The target is a right-handed beta helix domain-containing protein from Pseudonocardiaceae, and the sequence shown may be only one domain of it. In this fold the chain winds into a coil of stacked turns built from short β-strands. The binder is a 66-residue minibinder. None of the binders described here has been made or tested; their structures and their effects on binding are all computed.

Target sequence: MAQHFKDLTAVTIEDIVIDTAGDGLVLENCRDVTIARVTINTCDGDGIRLIGCTGVTIVDCAVYGYDTGSVADGTFRYRTPWPQGGIKVLASSDVTVSAVVLEHCQGLVLDTVDDVRVRGLSMTDICGVPLTLRGKGRRLDLAEIDVCNVMSGPRAVQPDRVPAERPDQCGQCGNDDQEGDRVRQCA

Starting design: MSKVEKIEIVADSVISIDFDEETKEELKKKIRKAVKEEAKKNKTLSYSSILKIAIEIVQKYLKKQE

Here is the predicted structure of the unmutated complex.
Amino acid sequence: MAQHFKDLTAVTIEDIVIDTAGDGLVLENCRDVTIARVTINTCDGDGIRLIGCTGVTIVDCAVYGYDTGSVADGTFRYRTPWPQGGIKVLASSDVTVSAVVLEHCQGLVLDTVDDVRVRGLSMTDICGVPLTLRGKGRRLDLAEIDVCNVMSGPRAVQPDRVPAERPDQCGQCGNDDQEGDRVRQCA
Amino acid sequence: MSKVEKIEIVADSVISIDFDEETKEELKKKIRKAVKEEAKKNKTLSYSSILKIAIEIVQKYLKKQE
């Protein structure tokens, strides 16, 4: 169930799992918030979204996108749910993102931000691009970002995941999609 | 598709820059050039290394604007 917090100050949100079809955790006009050890599973929303926040720390969190189904006849008569941003930071300042996993979602979006630090961001199976910058951010300090796979990107640029003589597809790294029958173990 | 075109697609696949059009094109050019130069030194590049190149270029640009 989505969690939407407005006008909070000096709060810690920790140790929860959010399973939702839309946005996971939304903070609007919050200050001095710590988000720790939160796992979000979503199919059609942002994992964590900050709007007009100041002093937010996101640490030891994970956002996992999932699909709700497939288009049966190959025609698109309606929007297919798609994971949105893993973390989306809008009009916010003094934000720290560390030790975070984003999988099967759109990566990190920074829109109109000031003073954002990233340390330890692991991204795999990103739908779109790992990093989106809008509105000319200021004081960005982005480091220790690992990207395993970009779902729209060429496979030839993923040597970290293709060095073995046996082909390992990056989409299977850390992706244990076991609904009903186990499809397979990595060989 | 030519090798040059493939490298440019890869460089564009790691970062989206939505600044003013002139700045966006300038940064994309710098990123593509840096990725091409790094590709000459190494036989293959990872998404992580390409993104690192892009981040360094953008951060340098933004620090100059301060």
């Amino acid at each position: 169930m989505a969690q939407h917090f407005k006008d909070l100050t000096a709060v810690t949100i920790e140790d929860i799992v959010i399973d939702t079809a839309g946005d996971g955790l939304v903070l609007e006009n919050c200050r001095d918030v710590t988000i720790a050890r939160v796992t979000i599973n979503t199919c059609d929303g942002d994992g964590i979204r900050l709007i007009g926040c100041t002093g937010v720390t996101i640490v030891d969190c994970a956002v996992y996108g999932y699909d709700t189904g497939s288009v049966a006849d190959g025609t698109f008569r309606y929007r297919t749910p798609w994971p949105q941003g893993g973390i989306k930071v809008l009009a916010s300042s003094d934000v720290t993102v560390s030790a975070v996993v984003l999988e099967h979602c759109q990566g990190l979006v920074l829109d109109t931000v000031d003073d954002v630090r990233v340390r330890g961001l692991s991204m795999t199976d990103i739908c779109g691009v790992p990093l989106t910058l809008r509105g000319k951010g200021r004081r960005l300090d982005l480091a220790e970002i690992d990207v395993c796979n970009v779902m729209s990107g060429p496979r030839a640029v993923q040597p970290d995941r293709v060095p073995a003589e046996r082909p390992d597809q990056c989409g299977q790294c850390g992706n244990d999609d076991q609904e009903g029958d186990r499809v397979r173990q990595c060989a | 598709m030519s090798k040059v075109e493939k490298i440019e697609i890869v460089a564009d696949s790691v970062i989206s820059i939505d600044f003013d059009e002139e700045t966006k094109e300038e940064l994309k050019k710098k990123i593509r050039k840096a990725v091409k130069e790094e590709a000459k030194k190494n036989k293959t590049l990872s998404y992580s290394s390409i993104l690192k190149i892009a981040i360094e270029i953008v951060q340098k640009y933004l620090k100059k604007q301060e």

The site is a patch of target strands, L131 to R134, L140 to L142 and I145 to V147, with the loops around them. Its middle is greasy (L131, L133, L140, L142, I145, V147), while charged residues such as R134, K136, R139, D141 and D146 lie among and around these. In the starting model, the binder's strand 1 pairs with the target through the backbones of S16 and D18, which hydrogen-bond to L131 and L133. Binder helix 3 lays L51, I55, V58 and L62 over the greasy middle, and its Y47 sits against target V147, N149 and V150.

The first mutant carries K6R and D18Q, and it scores above the starting design. Residue 6, on helix 1, has no lasting target contact before or after. On strand 1, Q18 keeps what D18 has: the backbone hydrogen bond with L133 and packing on R134. The contacts therefore don't explain the gain, and the two mutations are not separated. Both carry forward into the working design.

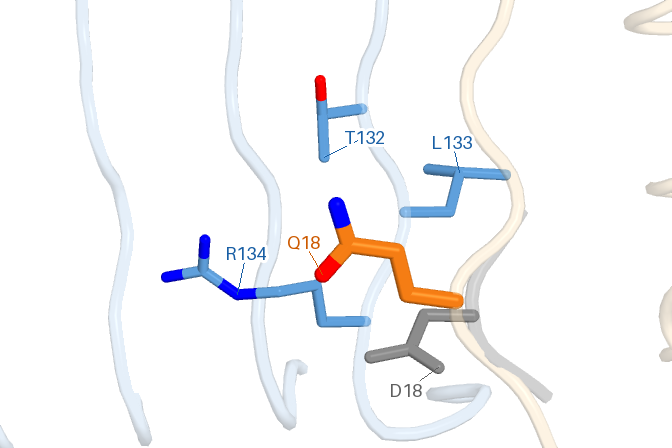
D18Q in close-up, with the old side chain gray, the new one orange and target residues T132, L133 and R134 blue. These views use one predicted model apiece and draw its polar contacts as dashes; the discussion ignores those that don't recur across predictions.

R6W, Y47L and L51Q come together in the next mutant, which scores far below the working design. Y47 had covered V147, N149 and V150, and L51 had packed on L131 and I145. With the three mutations in place, the model settles on no reliable placement, so no new contacts can be read. One plausible contributor is Q51, which puts a polar group against a greasy surface. The working design stays as it is.

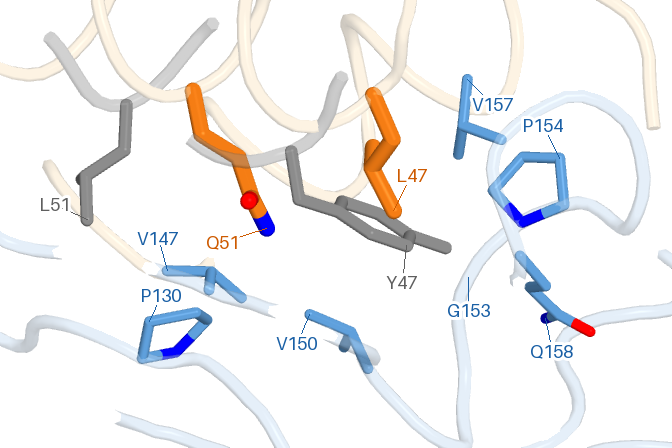
Y47L and L51Q laid onto the earlier pose, near target residues V147, V150, P154 and V157.

The mutant with S16Y and Q18E scores level with the working design. Y16 keeps the strand pairing with L131 and L133 and reaches V129, T132 and R134, where S16 touched only T132. E18 adds a salt bridge with R134 and a backbone hydrogen bond with G135. These extra contacts bring no predicted gain, and nothing in them says why. Neither mutation is kept.

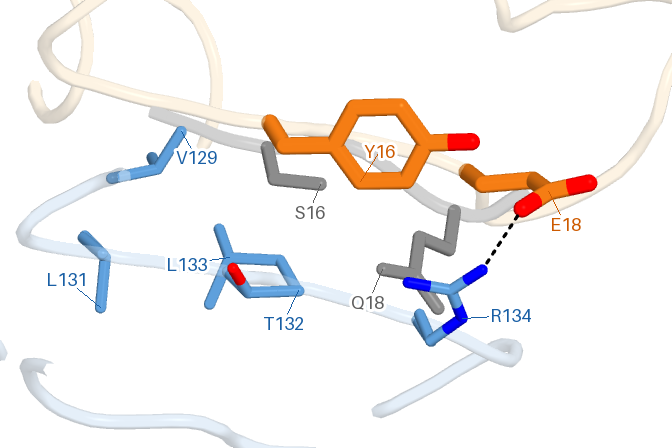
S16Y and Q18E, with the old binder laid onto the new pose, beside target residues V129, T132, L133 and R134.

R6I, V14W and Q18L together score far below the working design, which is unchanged. V14 had offered a backbone hydrogen bond to L131, and Q18 had paired with L133 while packing on R134. The mutant has no dependable pose, so the fate of those contacts is unknown. The bulk of W14 beside the pairing strand may be part of the trouble.

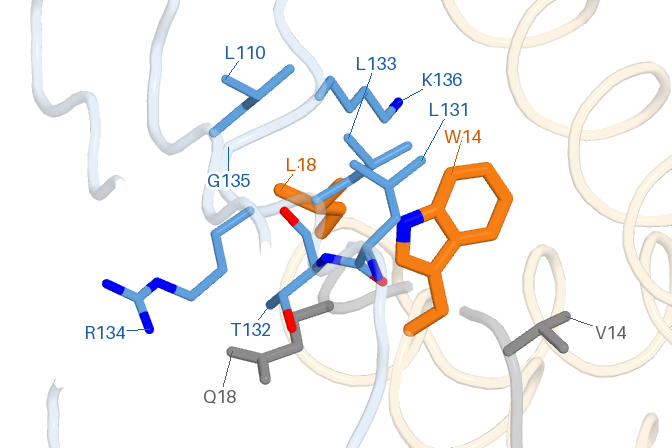
V14W and Q18L laid onto the earlier pose, near target residues L131, L133, R134 and K136.

With R6L, Q18E and Y47P, the mutant scores below the working design and is set aside. L6 still has no steady partner, and E18 again forms a salt bridge with R134. P47 keeps only V147 of the three residues Y47 had covered, and the binder shifts, bringing S46 against A187. The smaller side chain at 47 probably accounts for the lost contact, though the drop belongs to all three mutations.

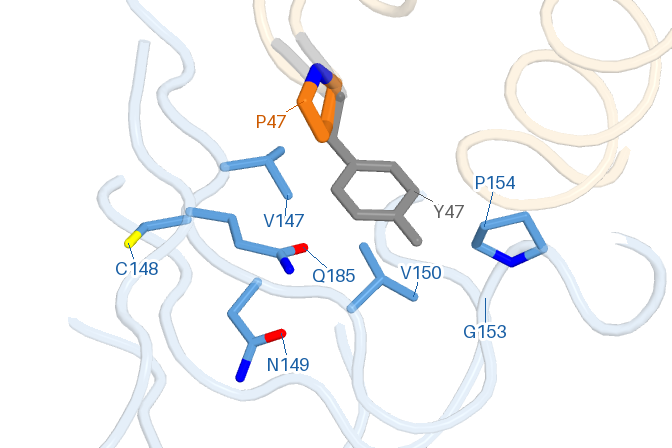
Y47P in close-up, with target residues V147, N149, V150 and A187's neighbor Q185 among those drawn.

I9K, F19Y and Y47Q make a mutant that scores above the working design. K9 stays on P154, as I9 was. Y19 keeps F19's contacts with L133, R134, G135 and K136 and adds G137. Q47 gives up V147 and N149, but its side chain hydrogen-bonds to the backbone of V150. The pose also shifts: Q18 gains a backbone hydrogen bond with G135, while D20 loses its salt bridge with K136. Polar side chains may suit these partly exposed edges, but the gain can't be assigned to any one mutation. All three join K6R and D18Q in the working design.

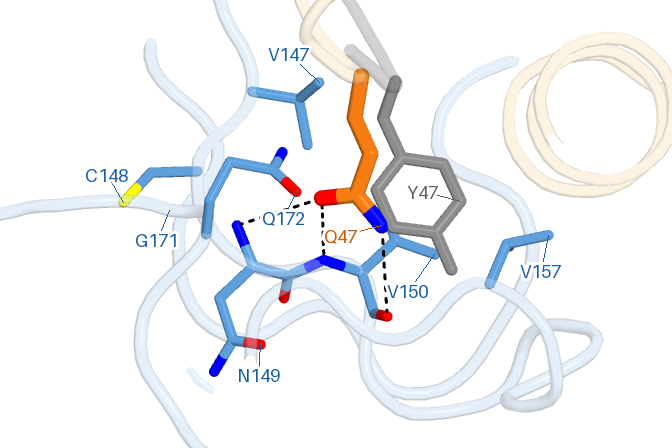
Y47Q in close-up, with target residues V147, N149 and V150 among those drawn.

The mutant with I17K and Q47F scores far below the working design, so neither mutation is kept. I17 only grazes L133, and Q47 holds V150. No trustworthy pose emerges for the mutant. K17 places a charge close to greasy L133, which is a likely cost, but F47 changes at the same time.

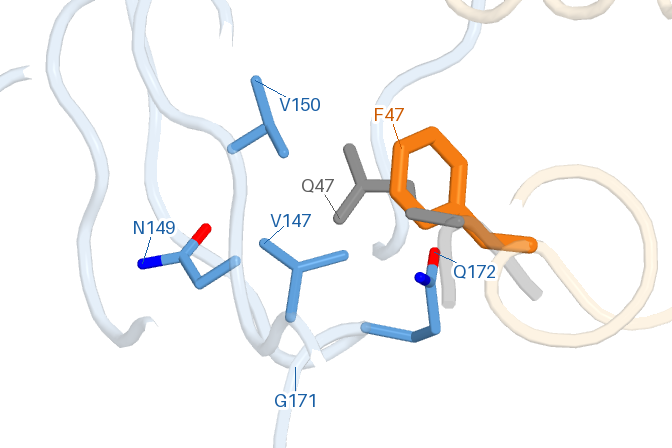
Q47F laid onto the earlier pose, near target residues V147, N149 and V150.

Q47N plus L62T scores below the working design, which stands. N47 is one carbon shorter than Q47 and merely brushes V150, without the hydrogen bond. T62 keeps L140 and adds contacts with G137, R138 and R139, yet these do not rescue the score. Nearby, S48 loses its hydrogen bond to D146. The shorter reach of N47 may explain the weakened contact at V150.

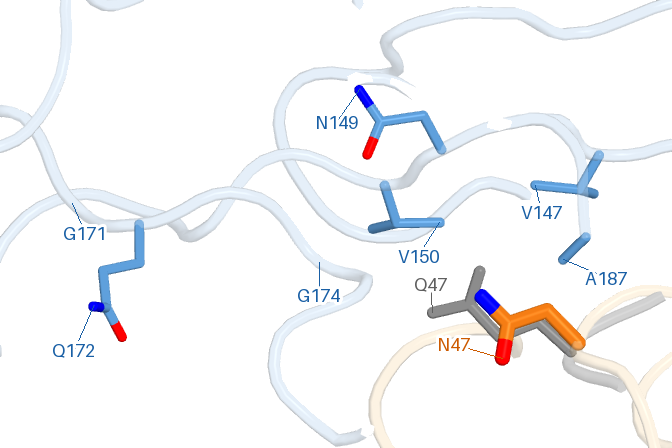
Q47N in close-up, with target residues V147, N149 and V150 among those drawn.

Q47R, L51I and L62Y combine in a mutant that scores far below the working design and is dropped. R47 still hydrogen-bonds to the V150 backbone and also reaches D176. I51 leaves L131 for V150, and Y62 spreads over L133, L140 and L142. The binder shifts, and S48 again loses D146. Since I51 is branched closer to the backbone than L51, its different shape may cost the L131 contact.

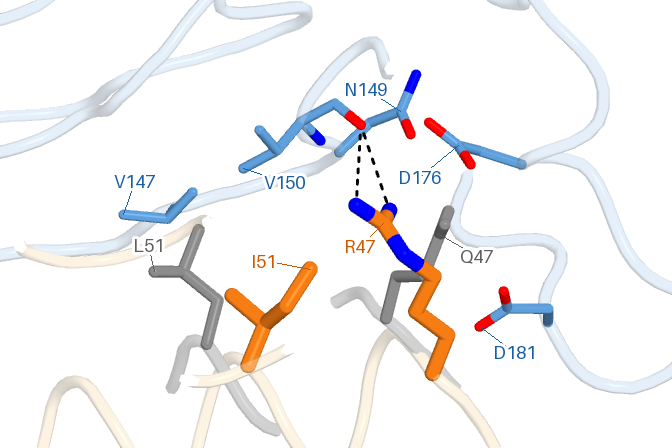
Q47R and L51I, with the old binder laid onto the new pose, near target residues V147, V150 and D176.

V10I, D12E and T44S leave the score about level, and the working design is retained. I10 moves from V157 to neighboring P154, and V14 picks up P130. Residues 12 and 44 have no steady target contact in either version. Each swap is conservative, which fits the small effect.

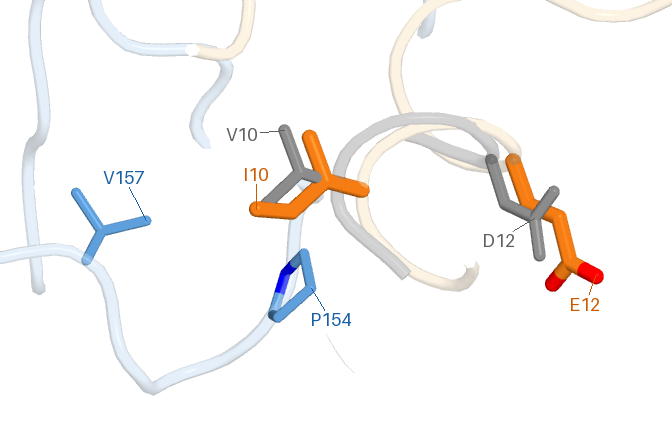
V10I and D12E in close-up, with target residues P154 and V157.

Y19R and L51V give a mutant that scores far below the working design, and both are discarded. R19 hydrogen-bonds to the backbones of G135 and G137 but loses L133. V51 keeps V147 and loses L131, and S48 loses D146. Two inferences fit: R19 adds positive charge beside R134 and K136, and V51 is too short to fill L51's place.

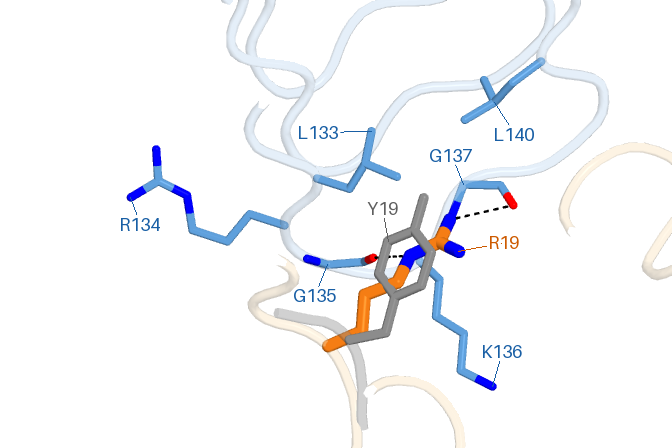
Y19R in close-up, with target residues L133, R134, G135, K136 and G137 among those drawn.

The K9M and S46N mutant is on a par with the working design, which doesn't change. M9 packs on P154 just as K9 does, and N46 only skims R155 and A156. A contact that survives the loss of charge suggests that the lysine's chain matters more here than its charge.

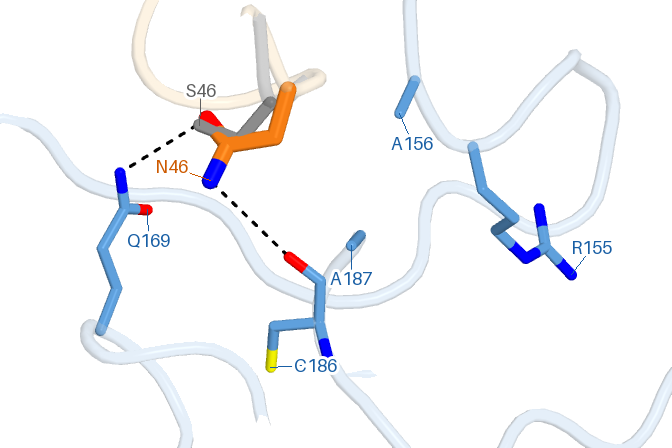
S46N, with the old binder laid onto the new pose, near target residues R155 and A156.

R6L, L51Y and V58A bring the score far below the working design, and none is adopted. In the working design, R6 hydrogen-bonds to the A156 backbone and packs on V157, L51 covers L131 and V147, and V58 sits on L133. The mutant's pose is too uncertain to show what replaces them. A58 is smaller than V58 and may leave L133 poorly covered, though it is only one of three changes.

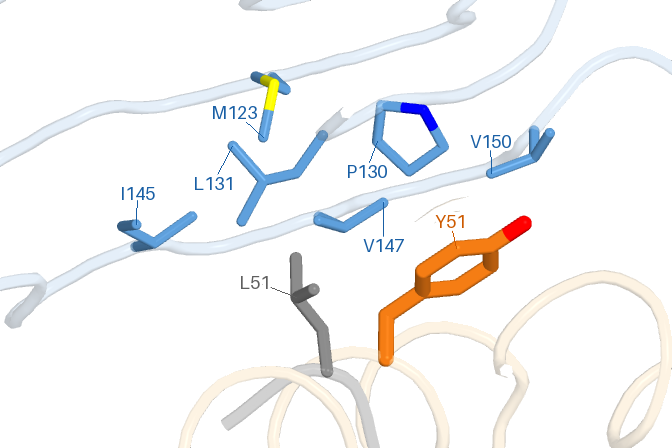
L51Y in close-up, near target residues P130, L131, I145 and V147.

The mutant with Q47I and L51F matches the working design without displacing it. I47 loses the hydrogen bond but still packs on V150. F51 holds L131 and V147 and adds P130 and I145. The pose shifts, and S48 loses V147 while keeping D146. F51's larger greasy surface plausibly makes up for what is lost.

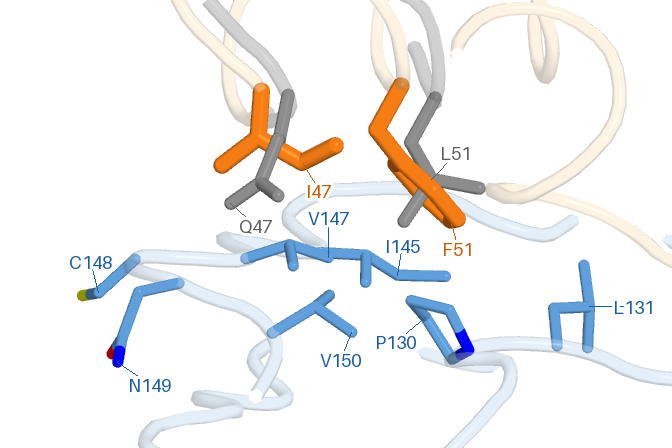
Q47I and L51F in close-up, near target residues P130, L131, I145, V147 and V150.

A39Y, T44S and S46T score no differently from the working design, which carries on unaltered. Y39 packs on V157, S44 and T46 make only glancing contacts, and K3 gains a hydrogen bond to the Q158 backbone. These contacts lie at the rim, which may be why they add little.

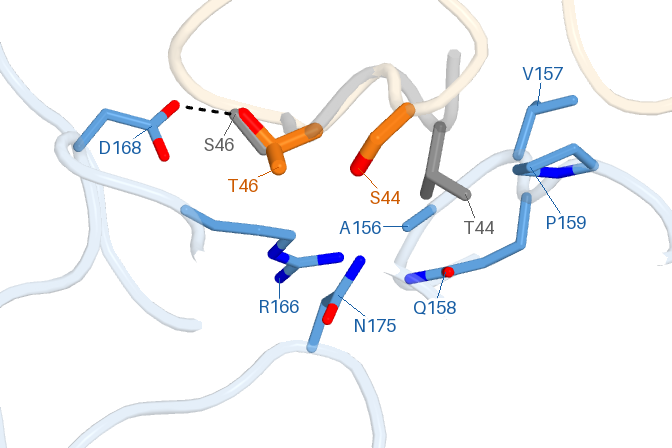
T44S and S46T, with the old binder laid onto the new pose, near target residues A156, V157, Q158 and N175.

V10I, D12E and A39Y also score about the same as the working design, and they are not carried forward. I10 again trades V157 for P154, and E12 touches nothing lasting. This time Y39 finds no steady partner either, so its contact with V157 in the previous mutant looks unreliable.

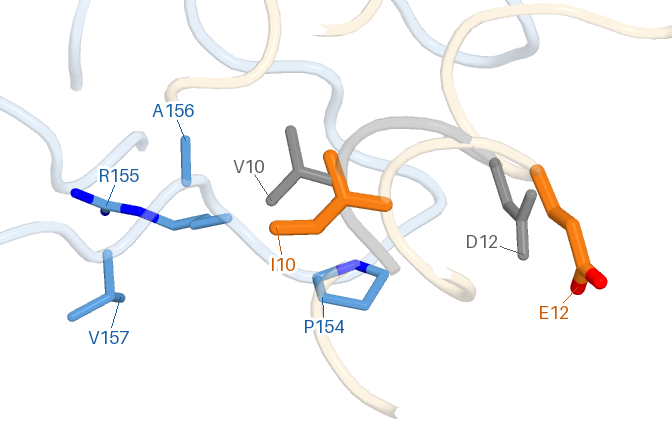
V10I and D12E in close-up, near target residues P154, R155, A156 and V157.

V14M, Q59M and L62H together neither raise nor lower the score, and the working design holds. M14 keeps the backbone bond to L131 and adds V150. M59 still packs on L140, D141 and L142 but loses the hydrogen bond to the L142 backbone. H62 keeps L140 and hydrogen-bonds to the backbones of K136 and G137. The pose shifts as well, so gains and losses may simply cancel.

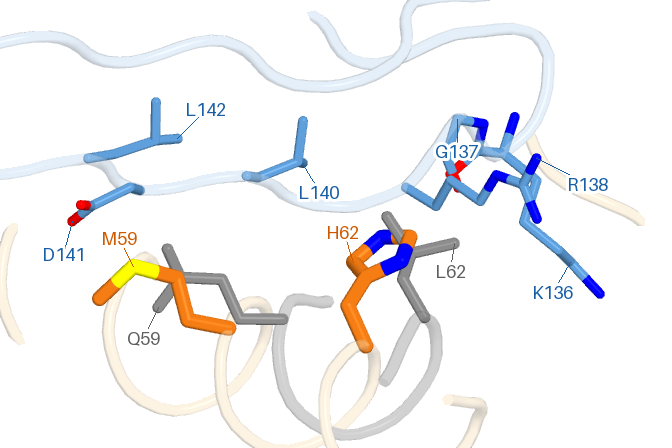
Q59M and L62H in close-up, near target residues K136, G137, L140, D141 and L142.

R6E, S46T and K52H score even with the working design and are not adopted. E6 loses the hydrogen bond to A156 and only brushes V157 and Q158. H52 replaces the K52 salt bridge with hydrogen bonds to D146 and the I145 backbone. A polar side chain at 52 can evidently still engage acidic D146 in the model, which may help hold the score level.

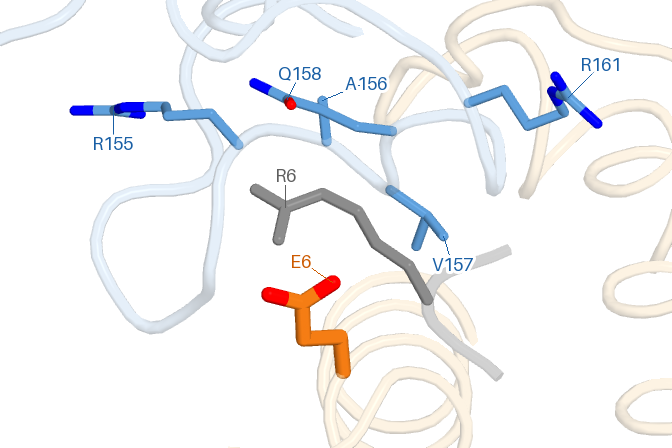
R6E in close-up, near target residues R155, A156, V157 and Q158.

The best design overall is therefore the one carrying K6R, I9K, D18Q, F19Y and Y47Q. It scores above the starting design, and its predicted interface is confident.

Final design: MSKVERIEKVADSVISIQYDEETKEELKKKIRKAVKEEAKKNKTLSQSSILKIAIEIVQKYLKKQE

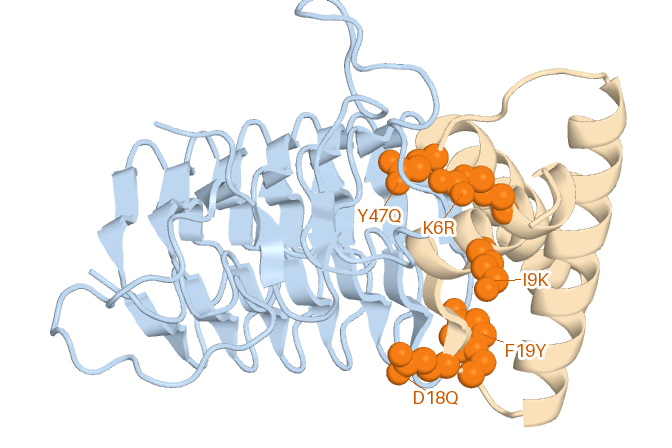
The whole final complex, with the target pale blue, the binder pale orange and the side chains that differ from the start as orange spheres.

The predictions favor a binder that pairs its strand 1 with target L131 and L133 while helix 3 covers the greasy middle. Position 51 appears to need a large greasy side chain that reaches L131: L does this, and F holds level alongside Q47I. I and V lose that contact in mutants that score far lower, and Q and Y also appear in poor ones, always with other mutations. I55 and V58 serve the same surface, though I55 is never varied and V58 only once.

At 47, Q is the best choice seen and I is tolerated beside L51F; L, F, P, N and R all sit in losing combinations. At 19, an aromatic residue looks safer than R, next to R134 and K136. Position 18 accepts Q, while E gives mixed results despite its salt bridge, and L appears only in a failed combination. S48 is worth protecting: every mutant whose model loses its hydrogen bond to D146 scores lower, although that is an association, not a proven cause. Near D146, K or H at 52 seems workable.

The rim is more forgiving. Positions 9, 10, 12, 39, 44 and 46 take the modest changes tried in level-scoring mutants, with little to gain. Position 6 accepts R or E, but W, I and L occur only in losing combinations. The main things to avoid are W at 14, a charge at 17, and trading coverage of L131 for extra contacts at the edge.